Designing a nanobody against a Hymenobacter DUF3846 domain-containing protein

The starting design is a nanobody (VHH) with this sequence: QVQLQESGGGLVQPGSSLRLSCAASGFDFKNYYMHWVRQAPGKGPEWVSSINSDGDTTNYATSVKGRFSISRDNPSKTLYLQMNSLRPEDSAVYYCARPRGNYFTPNVEYLPYRGQGTQVTVSS

It sits against a DUF3846 domain-containing protein from Hymenobacter, possibly a single domain of it: MPATATTYQPQLLDPHSAEPRTVSPANGRNFRLAELYQLLDCQTVEVVRLSDELILIIDEEGKFRQPAYLNLLATYLWYQHQPQARGVDSIVGRALLCHDKQFK

Structure prediction before any mutation:
């Protein structure tokens, strides 16, 4: 019996929406790459680590899109966990907030 | 394909300066944050400094801030680290590093592309 399924509810953070949207991995445990590509509308992903437990999964090439939309909430969360990023970098496009174990 | 070649290390006395260089090839250098990472014997790798793609934004670990200066020359695809006021605790192998992706990270697990390193030894 799988005893390791996380109870964390992943959140999709869209730059055009004021509210995060709760999403779940199809297998109940972790997101497969094909799911991530659909959720994030991309073909390759990058991880921005917030803590030992929490990550943001984003479009690796998001900064090169035309246009690239600033993701205020994802950027704010990043700065709370990684203050060194403040004034240095920011998140663009959709971001998936999830537990580290939900990304394989 | 990604190739990074560090140089400029050496054996110096405390208080000395060294300038490290890193020649990059096999990727579009001007599009990436570039980093310096160091590893002392028996210790895990430690992030030292980062510079953004345009070269106008830099970041430093607390232990080196005010003493080290990172810079880059995009036309020559070269990254630099000027190290002043060197201390024995700065002794390490220094690596030029490129992140996997395109975002700033001080987390060395996301800096997998590195060269062979250049040894810096600070002792009397």
């Amino acid at each position: 019996m799988p005893a390791t399924a996380t109870t964390y509810q992943p959140q999709l953070l869209d730059p055009h929406s004021a509210e995060p949207r709760t999403v779940s991995p199809a297998n109940g445990r972790n997101f497969r790459l094909a799911e991530l590509y659909q959720l994030l509308d991309c073909q390759t992903v990058e991880v921005v680590r917030l803590s030992d437990e929490l990550i943001l999964i984003i479009d690796e090439e998001g900064k090169f899109r035309q246009p690239a939309y600033l993701n205020l909430l994802a950027t704010y969360l990043w700065y709370q966990h990684q203050p060194q990023a403040r004034g240095v970098d920011s998140i663009v496009g959709r971001a998936l907030l999830c537990h580290d174990k939900q990304f394989k | 394909q990604v190739q990074l070649q560090e140089s400029g290390g050496g054996l110096v006395q405390p208080g000395s300066s060294l300038r490290l260089s890193c020649a990059a090839s096999g990727f579009d250098f001007k599009n990436y944050y570039m980093h310096w990472v160091r590893q002392a014997p028996g210790k895990g790798p430690e992030w030292v400094s980062s510079i953004n793609s345009d070269g106008d934004t830099t970041n430093y670990a607390t232990s080196v801030k005010g003493r080290f200066s990172i810079s880059r020359d995009n036309p020559s695809k070269t990254l630099y680290l000027q190290m002043n006021s060197l201390r024995p605790e700065d002794s390490a192998v220094y690596y030029c590093a490129r992140p996997r992706g395109n975002y700033f990270t001080p987390n060395v697990e996301y800096l997998p592309y590195r060269g062979q390193g250049t040894q810096v030894t600070v002792s009397s």

Residues are numbered sequentially along each chain, not by an antibody scheme. The binder's CDR3 loop supplies most of the interface. Its Asn102, Tyr103 and Phe104 lie across a target surface that includes Glu46, Lys63, Trp78 and Asp89, while its Glu109 and Tyr110 meet the target's Arg49. Tyr33 in CDR1, Trp47 in the framework, and Thr57 and Asn59 in CDR2 gather around the target's Gln84, Val88 and Asp89.

Every structure and every effect on binding here comes from a computer model's assessment of the interface, not from measurement. Each design is made from the parent sequence, the best so far, and its changes are carried forward only if predicted affinity rises.

1. What does threonine in place of Asn102, in CDR3, do? Predicted affinity stays about level, so the parent sequence stands. Both residues touch the target's Phe64 and hydrogen-bond through their backbone to its Glu46 and Lys63. The side chain trades a bond to the target's Glu60 backbone for one to Glu46. Some polar contacts elsewhere lapse, including the salt bridge from binder Glu109 to target Arg49.

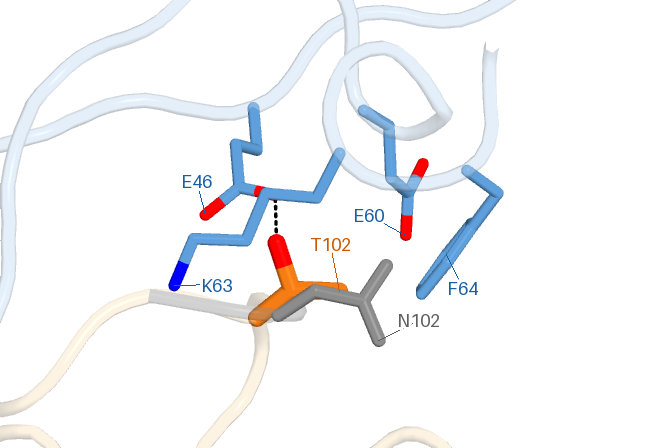
Threonine (orange) in place of Asn102 (gray), with the target's Glu46, Glu60, Lys63 and Phe64 in blue. These views use one predicted model apiece and draw its polar contacts as dashes; the discussion ignores those that don't recur across predictions.

2. How does CDR3 fare with leucine in place of Arg100, aspartate in place of Phe104 and histidine in place of Pro106? Predicted affinity falls sharply, and the binder can no longer be placed reliably. Arg100 and Pro106 only graze the target, whereas Phe104 lies against its Trp78, Gln84, Ala85, Val88 and Asp89. An aspartate on that partly greasy patch, beside another acid, is a plausible cause, though the changes are not separated.

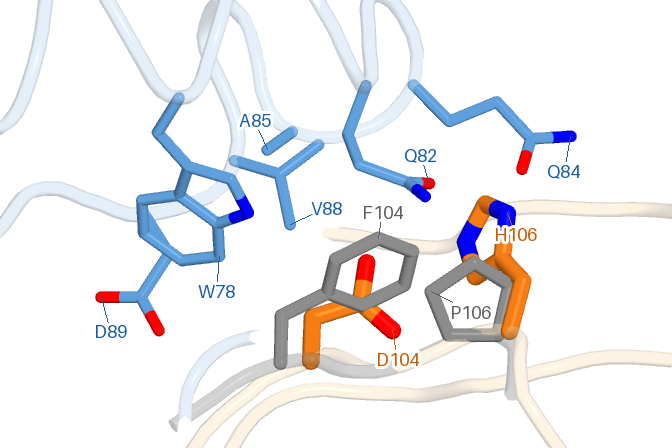
Aspartate in place of Phe104 and histidine in place of Pro106, overlaid on the parent's pose near target Trp78, Gln84 and Asp89.

3. What comes of arginine in place of Asn31 in CDR1, serine in place of Asp54 in CDR2 and threonine in place of Asn102? The set is predicted to boost binding, and all three changes enter the parent sequence. Where Asn31 merely brushes the target's Phe64, the long, positive arginine rests against that ring and forms a salt bridge with the target's Glu61. Position 54 makes no lasting contact either way, and Thr102 alone is neutral, so Arg31 is the likeliest contributor. The gain comes despite losing the bridge from binder Glu109 to target Arg49.

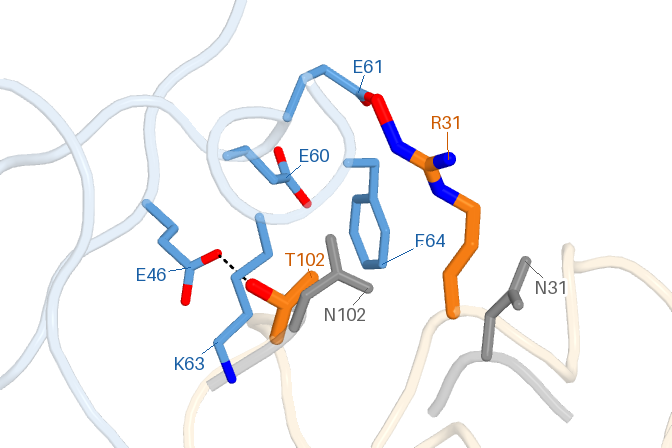
Threonine in place of Asn102 and arginine in place of Asn31, with target Glu46, Glu61, Lys63 and Phe64.

4. What follows from isoleucine in place of Arg31, tyrosine in place of Thr57 in CDR2 and alanine in place of Pro99 in CDR3? Predicted affinity falls steeply. Isoleucine still touches the target's Phe64 but has no charge to pair with Glu61. Tyr57 meets the target's Val88 as threonine does, and position 99 stays out of steady contact. The lost salt bridge is the visible suspect, although the other changes may contribute.

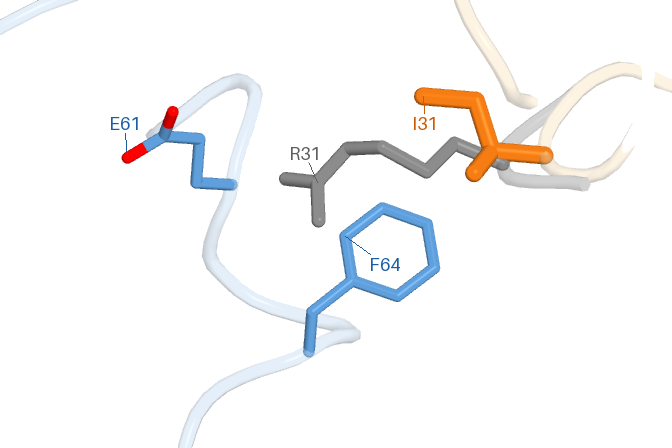
Isoleucine in place of Arg31, beside the target's Glu61 and Phe64.

5. What if CDR3 carries valine in place of Tyr103, histidine in place of Pro106 and aspartate in place of Tyr110? Together they are predicted to diminish binding. Tyr103 fills a target pocket whose lining includes Val48, Ile58, Lys63, Trp78 and Ile91, and the short valine reaches only Val48 and Trp78. Asp110 loses hold of the target's Arg49 despite its opposite charge. His106 adds a hydrogen bond to the target's Gln84, apparently too little to compensate.

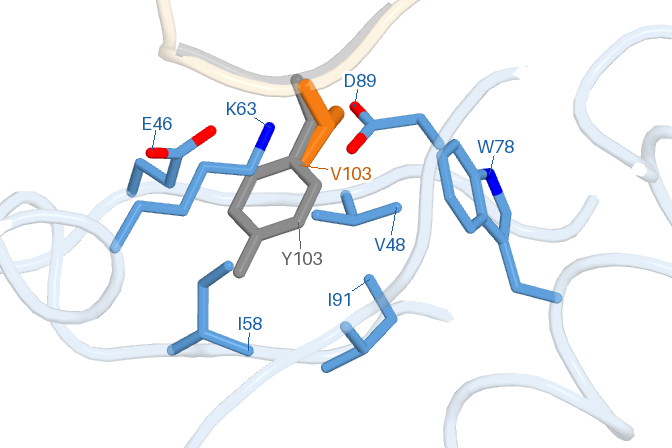
Valine in place of Tyr103, among the target's Val48, Ile58, Trp78 and Ile91.

6. How does valine in place of Arg31 perform alone? There is a large fall in predicted affinity. Valine keeps contact with the target's Phe64 but gives up the salt bridge to Glu61, which suggests that a nonpolar contact is not enough here. A regained hydrogen bond from binder Asn59 to the target's Gln84 backbone does not rescue it.

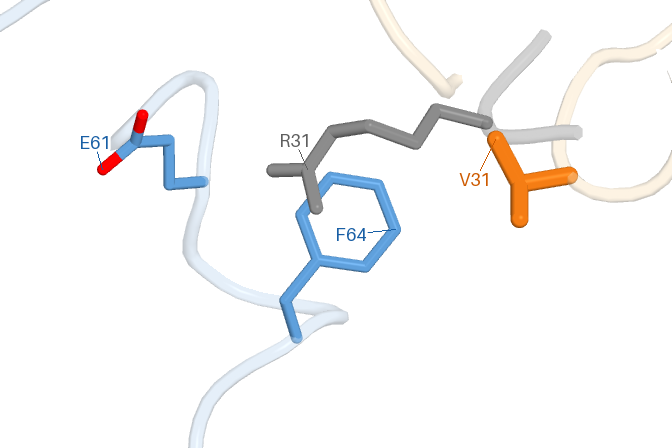
Valine in place of Arg31, with target residues Glu61 and Phe64.

7. What is the effect of valine in place of Tyr110, in CDR3? Predicted affinity falls. Tyrosine lies along the target's Arg49 and hydrogen-bonds to it, while valine makes no persistent contact. An aromatic ring with a polar tip suits arginine's flat, charged end, and valine probably lacks both the reach and the chemistry.

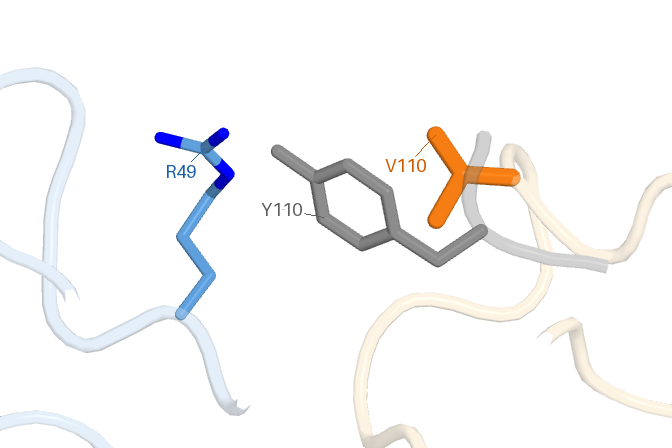
Valine in place of Tyr110, next to the target's Arg49.

8. What about phenylalanine in place of Arg31? This is predicted to diminish binding greatly. The new ring meets the target's Phe64, but the salt bridge with Glu61 is gone. Pairing two aromatic rings seems a poor substitute for pairing opposite charges at this site.

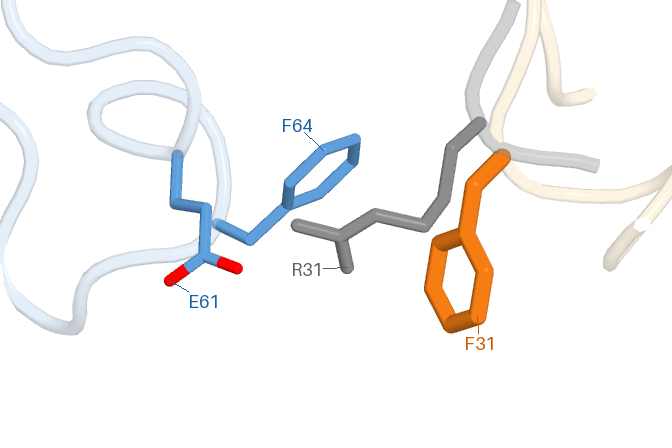
Phenylalanine in place of Arg31, near the target's Glu61 and Phe64.

9. How does CDR1 respond to proline in place of Tyr33? Predicted affinity falls a long way. Tyrosine hydrogen-bonds to the target's Val88 backbone and leans on Asp89, and proline does neither. The binder's Phe104 also loses its backbone hydrogen bond and packing with that aspartate, so position 33 may help seat CDR3. Proline's constrained backbone could add to the cost.

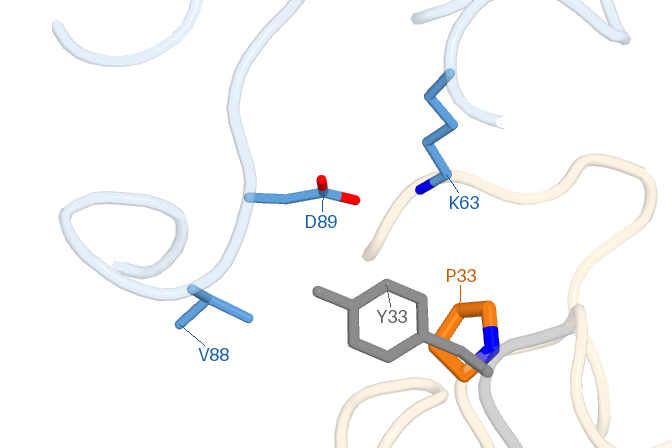
Proline in place of Tyr33, with the target's Lys63, Val88 and Asp89.

10. What happens with aspartate in place of Arg31? The change is predicted to diminish binding severely. Contact with the target's Phe64 survives, but a negative side chain now replaces the positive partner of Glu61. Repulsion may compound the loss of the salt bridge, though uncharged replacements also suffer large falls.

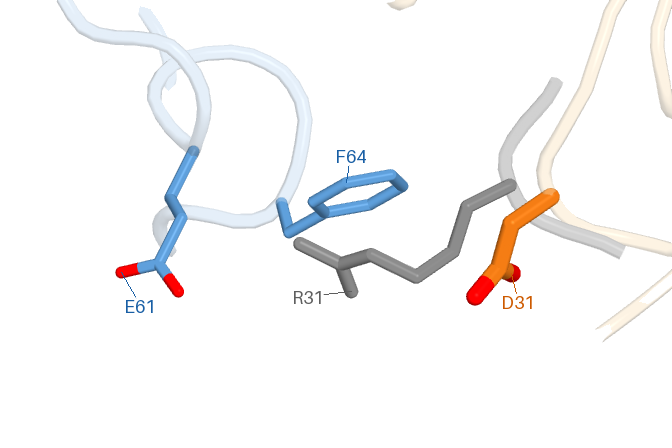
Aspartate in place of Arg31, alongside target Glu61 and Phe64.

11. Where does leucine in place of Arg31 leave the design? Its predicted affinity falls far below the parent's. Like valine and phenylalanine, leucine rests on the target's Phe64 and offers Glu61 nothing. Hydrophobic side chains of different sizes and shapes fare alike, which points to chemistry more than fit.

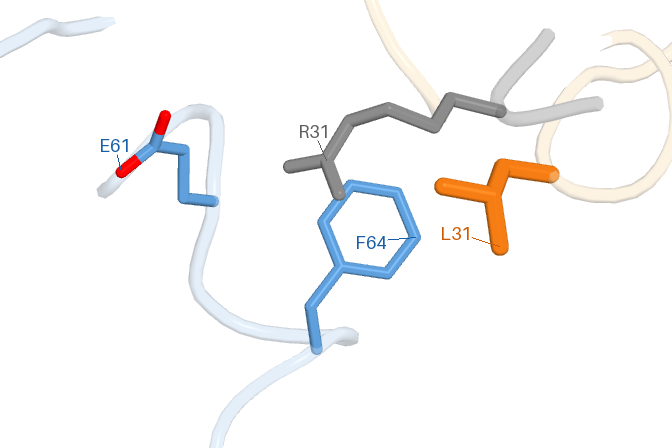
Leucine in place of Arg31, shown with the target's Glu61 and Phe64.

12. What does phenylalanine in place of Tyr103 do in CDR3? Predicted affinity falls sharply. The ring still occupies the target's pocket, but without the hydroxyl it cannot hydrogen-bond to the backbone of Val92. Its own backbone bond to the target's Glu46 goes too, as does the bond from binder Tyr110 to target Arg49. The hydroxyl appears to pin the ring and so position the surrounding loop.

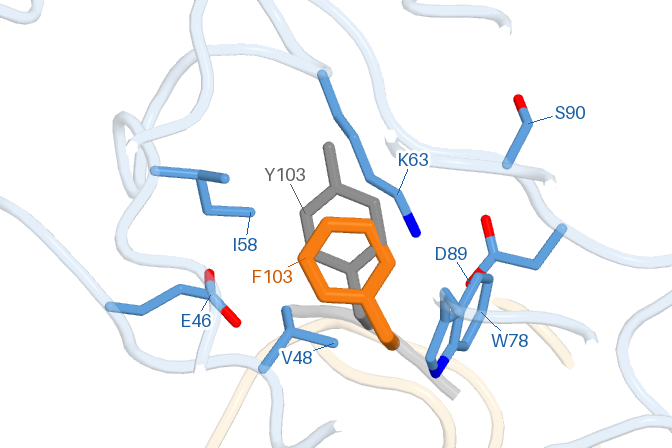
Phenylalanine in place of Tyr103, among target Glu46, Val48, Ile58, Lys63 and Trp78.

13. What results from asparagine in place of Arg31, restoring the starting residue? It is predicted to diminish binding. Asparagine touches the target's Phe64 without bridging to Glu61. Because the binder keeps Ser54 and Thr102, this isolates a benefit from arginine. The fall is milder than with aspartate or the hydrophobic residues, perhaps because a neutral, polar amide is better tolerated near an acid.

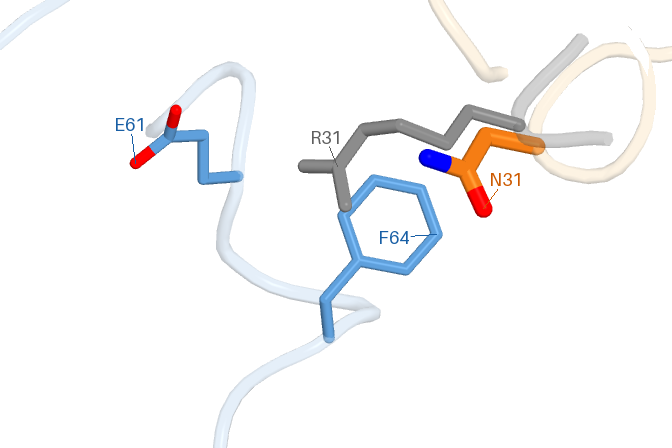
Asparagine in place of Arg31, by the target's Glu61 and Phe64.

14. How does phenylalanine in place of Tyr33 fare in CDR1? Predicted affinity rises, and Phe33 joins the parent sequence. The hydrogen bond to the target's Val88 backbone disappears, but the ring now nestles against Val88 as well as Asp89. Nonpolar contact may be worth more here than a bond that requires stripping water from a hydroxyl. The same chemical change thus has opposite predicted effects at binder positions 33 and 103.

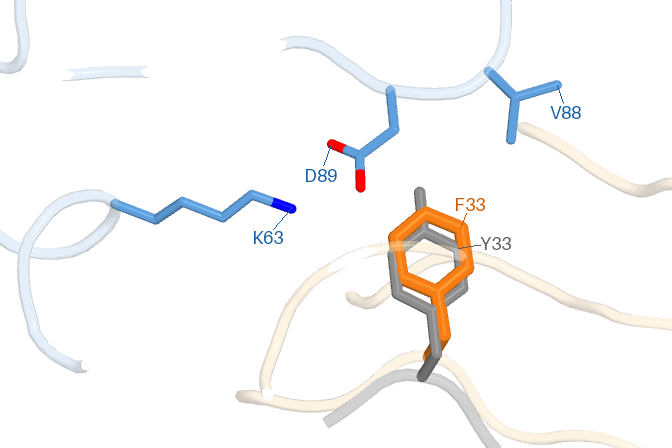
Phenylalanine in place of Tyr33, beside target Lys63, Val88 and Asp89.

15. What comes of leucine in place of Phe33, tyrosine in place of Pro106 and phenylalanine in place of Tyr110? The combination is predicted to diminish binding greatly. Leu33 only skims the target's Val88 and Asp89, and Tyr106 keeps proline's contact with target Gln84 but not Gln82. Phe110, lacking a hydroxyl, lets go of the target's Arg49. Each site loses something, so no single change can take the blame.

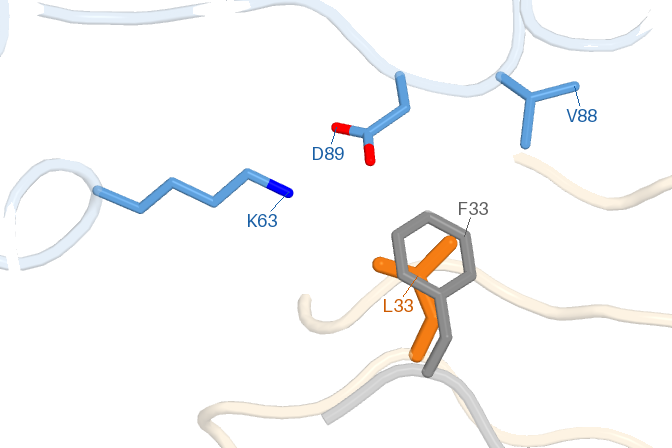
Leucine in place of Phe33, with the target's Lys63, Val88 and Asp89.

16. What does asparagine in place of Thr102 do in this parent sequence? Predicted affinity is essentially unchanged, and Thr102 stays. The side-chain hydrogen bond moves from the target's Glu46 back to its Glu60 backbone, while the binder's backbone still bonds to target Glu46 and Lys63. As in the first design, those shared bonds seem to matter more than which small polar residue supplies them.

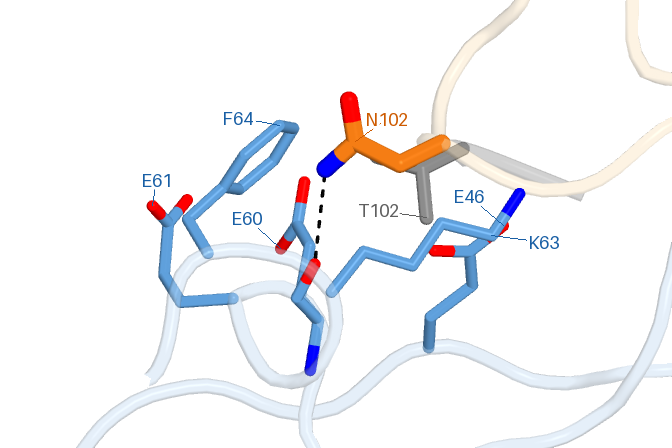
Asparagine in place of Thr102, near target Glu46, Glu60, Lys63 and Phe64.

17. What if the binder has asparagine in place of Arg31, tyrosine in place of Phe33 and tyrosine in place of Thr57? Predicted affinity falls steeply. The salt bridge to the target's Glu61 is lost, Tyr33 regains its bond to the target's Val88 backbone, and position 57 still touches that valine. Undoing two favorable changes probably explains much of the fall, leaving the role of Tyr57 unresolved.

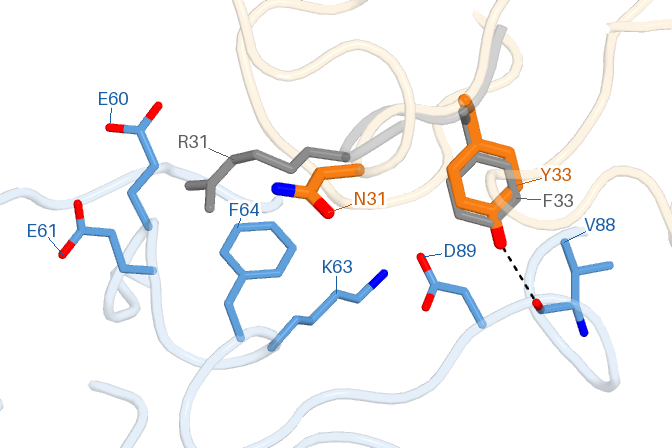
Tyrosine in place of Phe33 and asparagine in place of Arg31, with target Glu61, Phe64, Val88 and Asp89.

18. How do histidine in place of Arg31, leucine in place of Phe33 and serine in place of CDR2's Asn59 act together? They are predicted to diminish binding. Histidine, shorter than arginine and mostly uncharged, meets the target's Phe64 without bridging to Glu61, and Leu33 hardly reaches the target's Val88 and Asp89. Ser59 gains a hydrogen bond to the target's Gln84 backbone, which may soften the loss, although it is not tested alone.

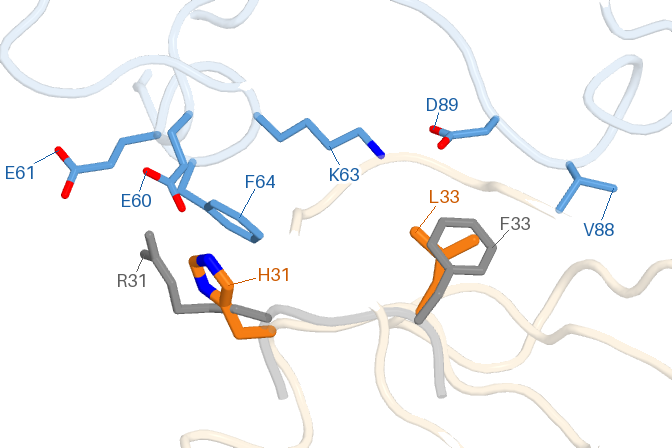
Leucine in place of Phe33 and histidine in place of Arg31, near target Glu61, Phe64, Val88 and Asp89.

19. What happens with leucine in place of Arg31, arginine in place of Phe33 and tyrosine in place of Phe104? Predicted affinity falls heavily, and the binder's placement is too uncertain for new contacts to explain why. Leu31 is already costly alone. The other changes bring a charge and a hydroxyl to where the parent's two phenyl rings cover the target's Val88, which may further disturb the fit.

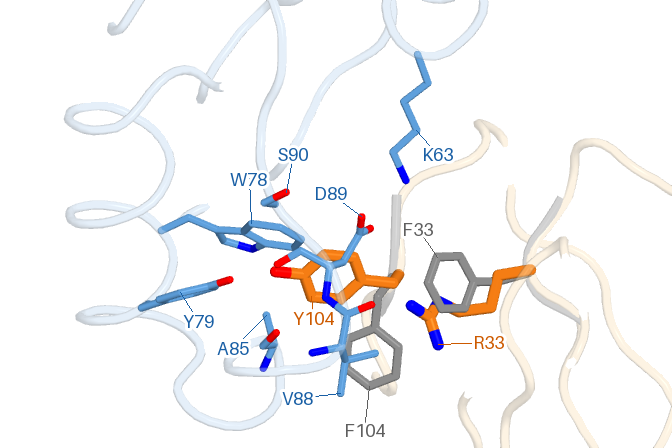
Tyrosine in place of Phe104 and arginine in place of Phe33, overlaid on the parent's pose by target Trp78, Ala85, Val88 and Asp89.

The best overall is design 14, with a confidently modelled interface and a predicted affinity far above that of the start. It carries arginine in place of Asn31, phenylalanine in place of Tyr33, serine in place of Asp54 and threonine in place of Asn102.

Its sequence is: QVQLQESGGGLVQPGSSLRLSCAASGFDFKRYFMHWVRQAPGKGPEWVSSINSSGDTTNYATSVKGRFSISRDNPSKTLYLQMNSLRPEDSAVYYCARPRGTYFTPNVEYLPYRGQGTQVTVSS

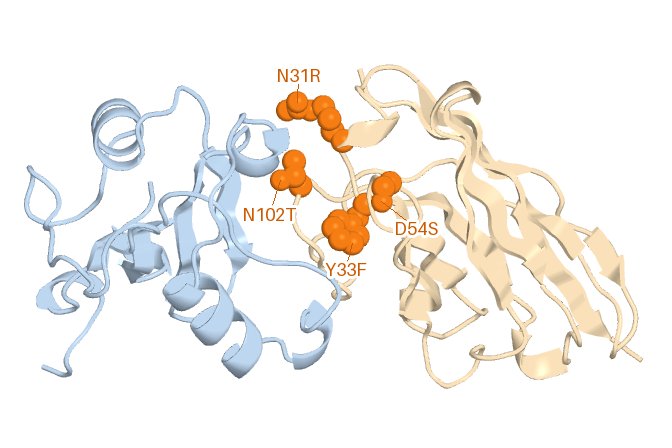
The whole final complex, with the target pale blue, the binder pale orange and the side chains that differ from the start as orange spheres.

Against this target, the predictions favor a binder anchored by CDR3. Position 103 wants tyrosine, with its ring in the pocket around the target's Val48, Ile58, Trp78 and Ile91 and its hydroxyl on the Val92 backbone. Tyrosine is also favored at 110, against the target's Arg49. Position 102 accepts threonine or asparagine, both keeping backbone bonds to target Glu46 and Lys63. The binder's Phe104 and Pro106 cover the target's stretch from Gln82 to Asp89 and look worth keeping, though they are only changed alongside other residues.

In CDR1, the predictions favor arginine at 31, which both pairs with the target's Glu61 and lies on its Phe64, and phenylalanine at 33, against the target's Val88 and Asp89. They argue against hydrophobic or acidic residues at 31, proline at 33, removing the hydroxyl at 103 and shortening the side chain at 110. Less certainly, they also discourage leucine or arginine at 33 and an acid at 104.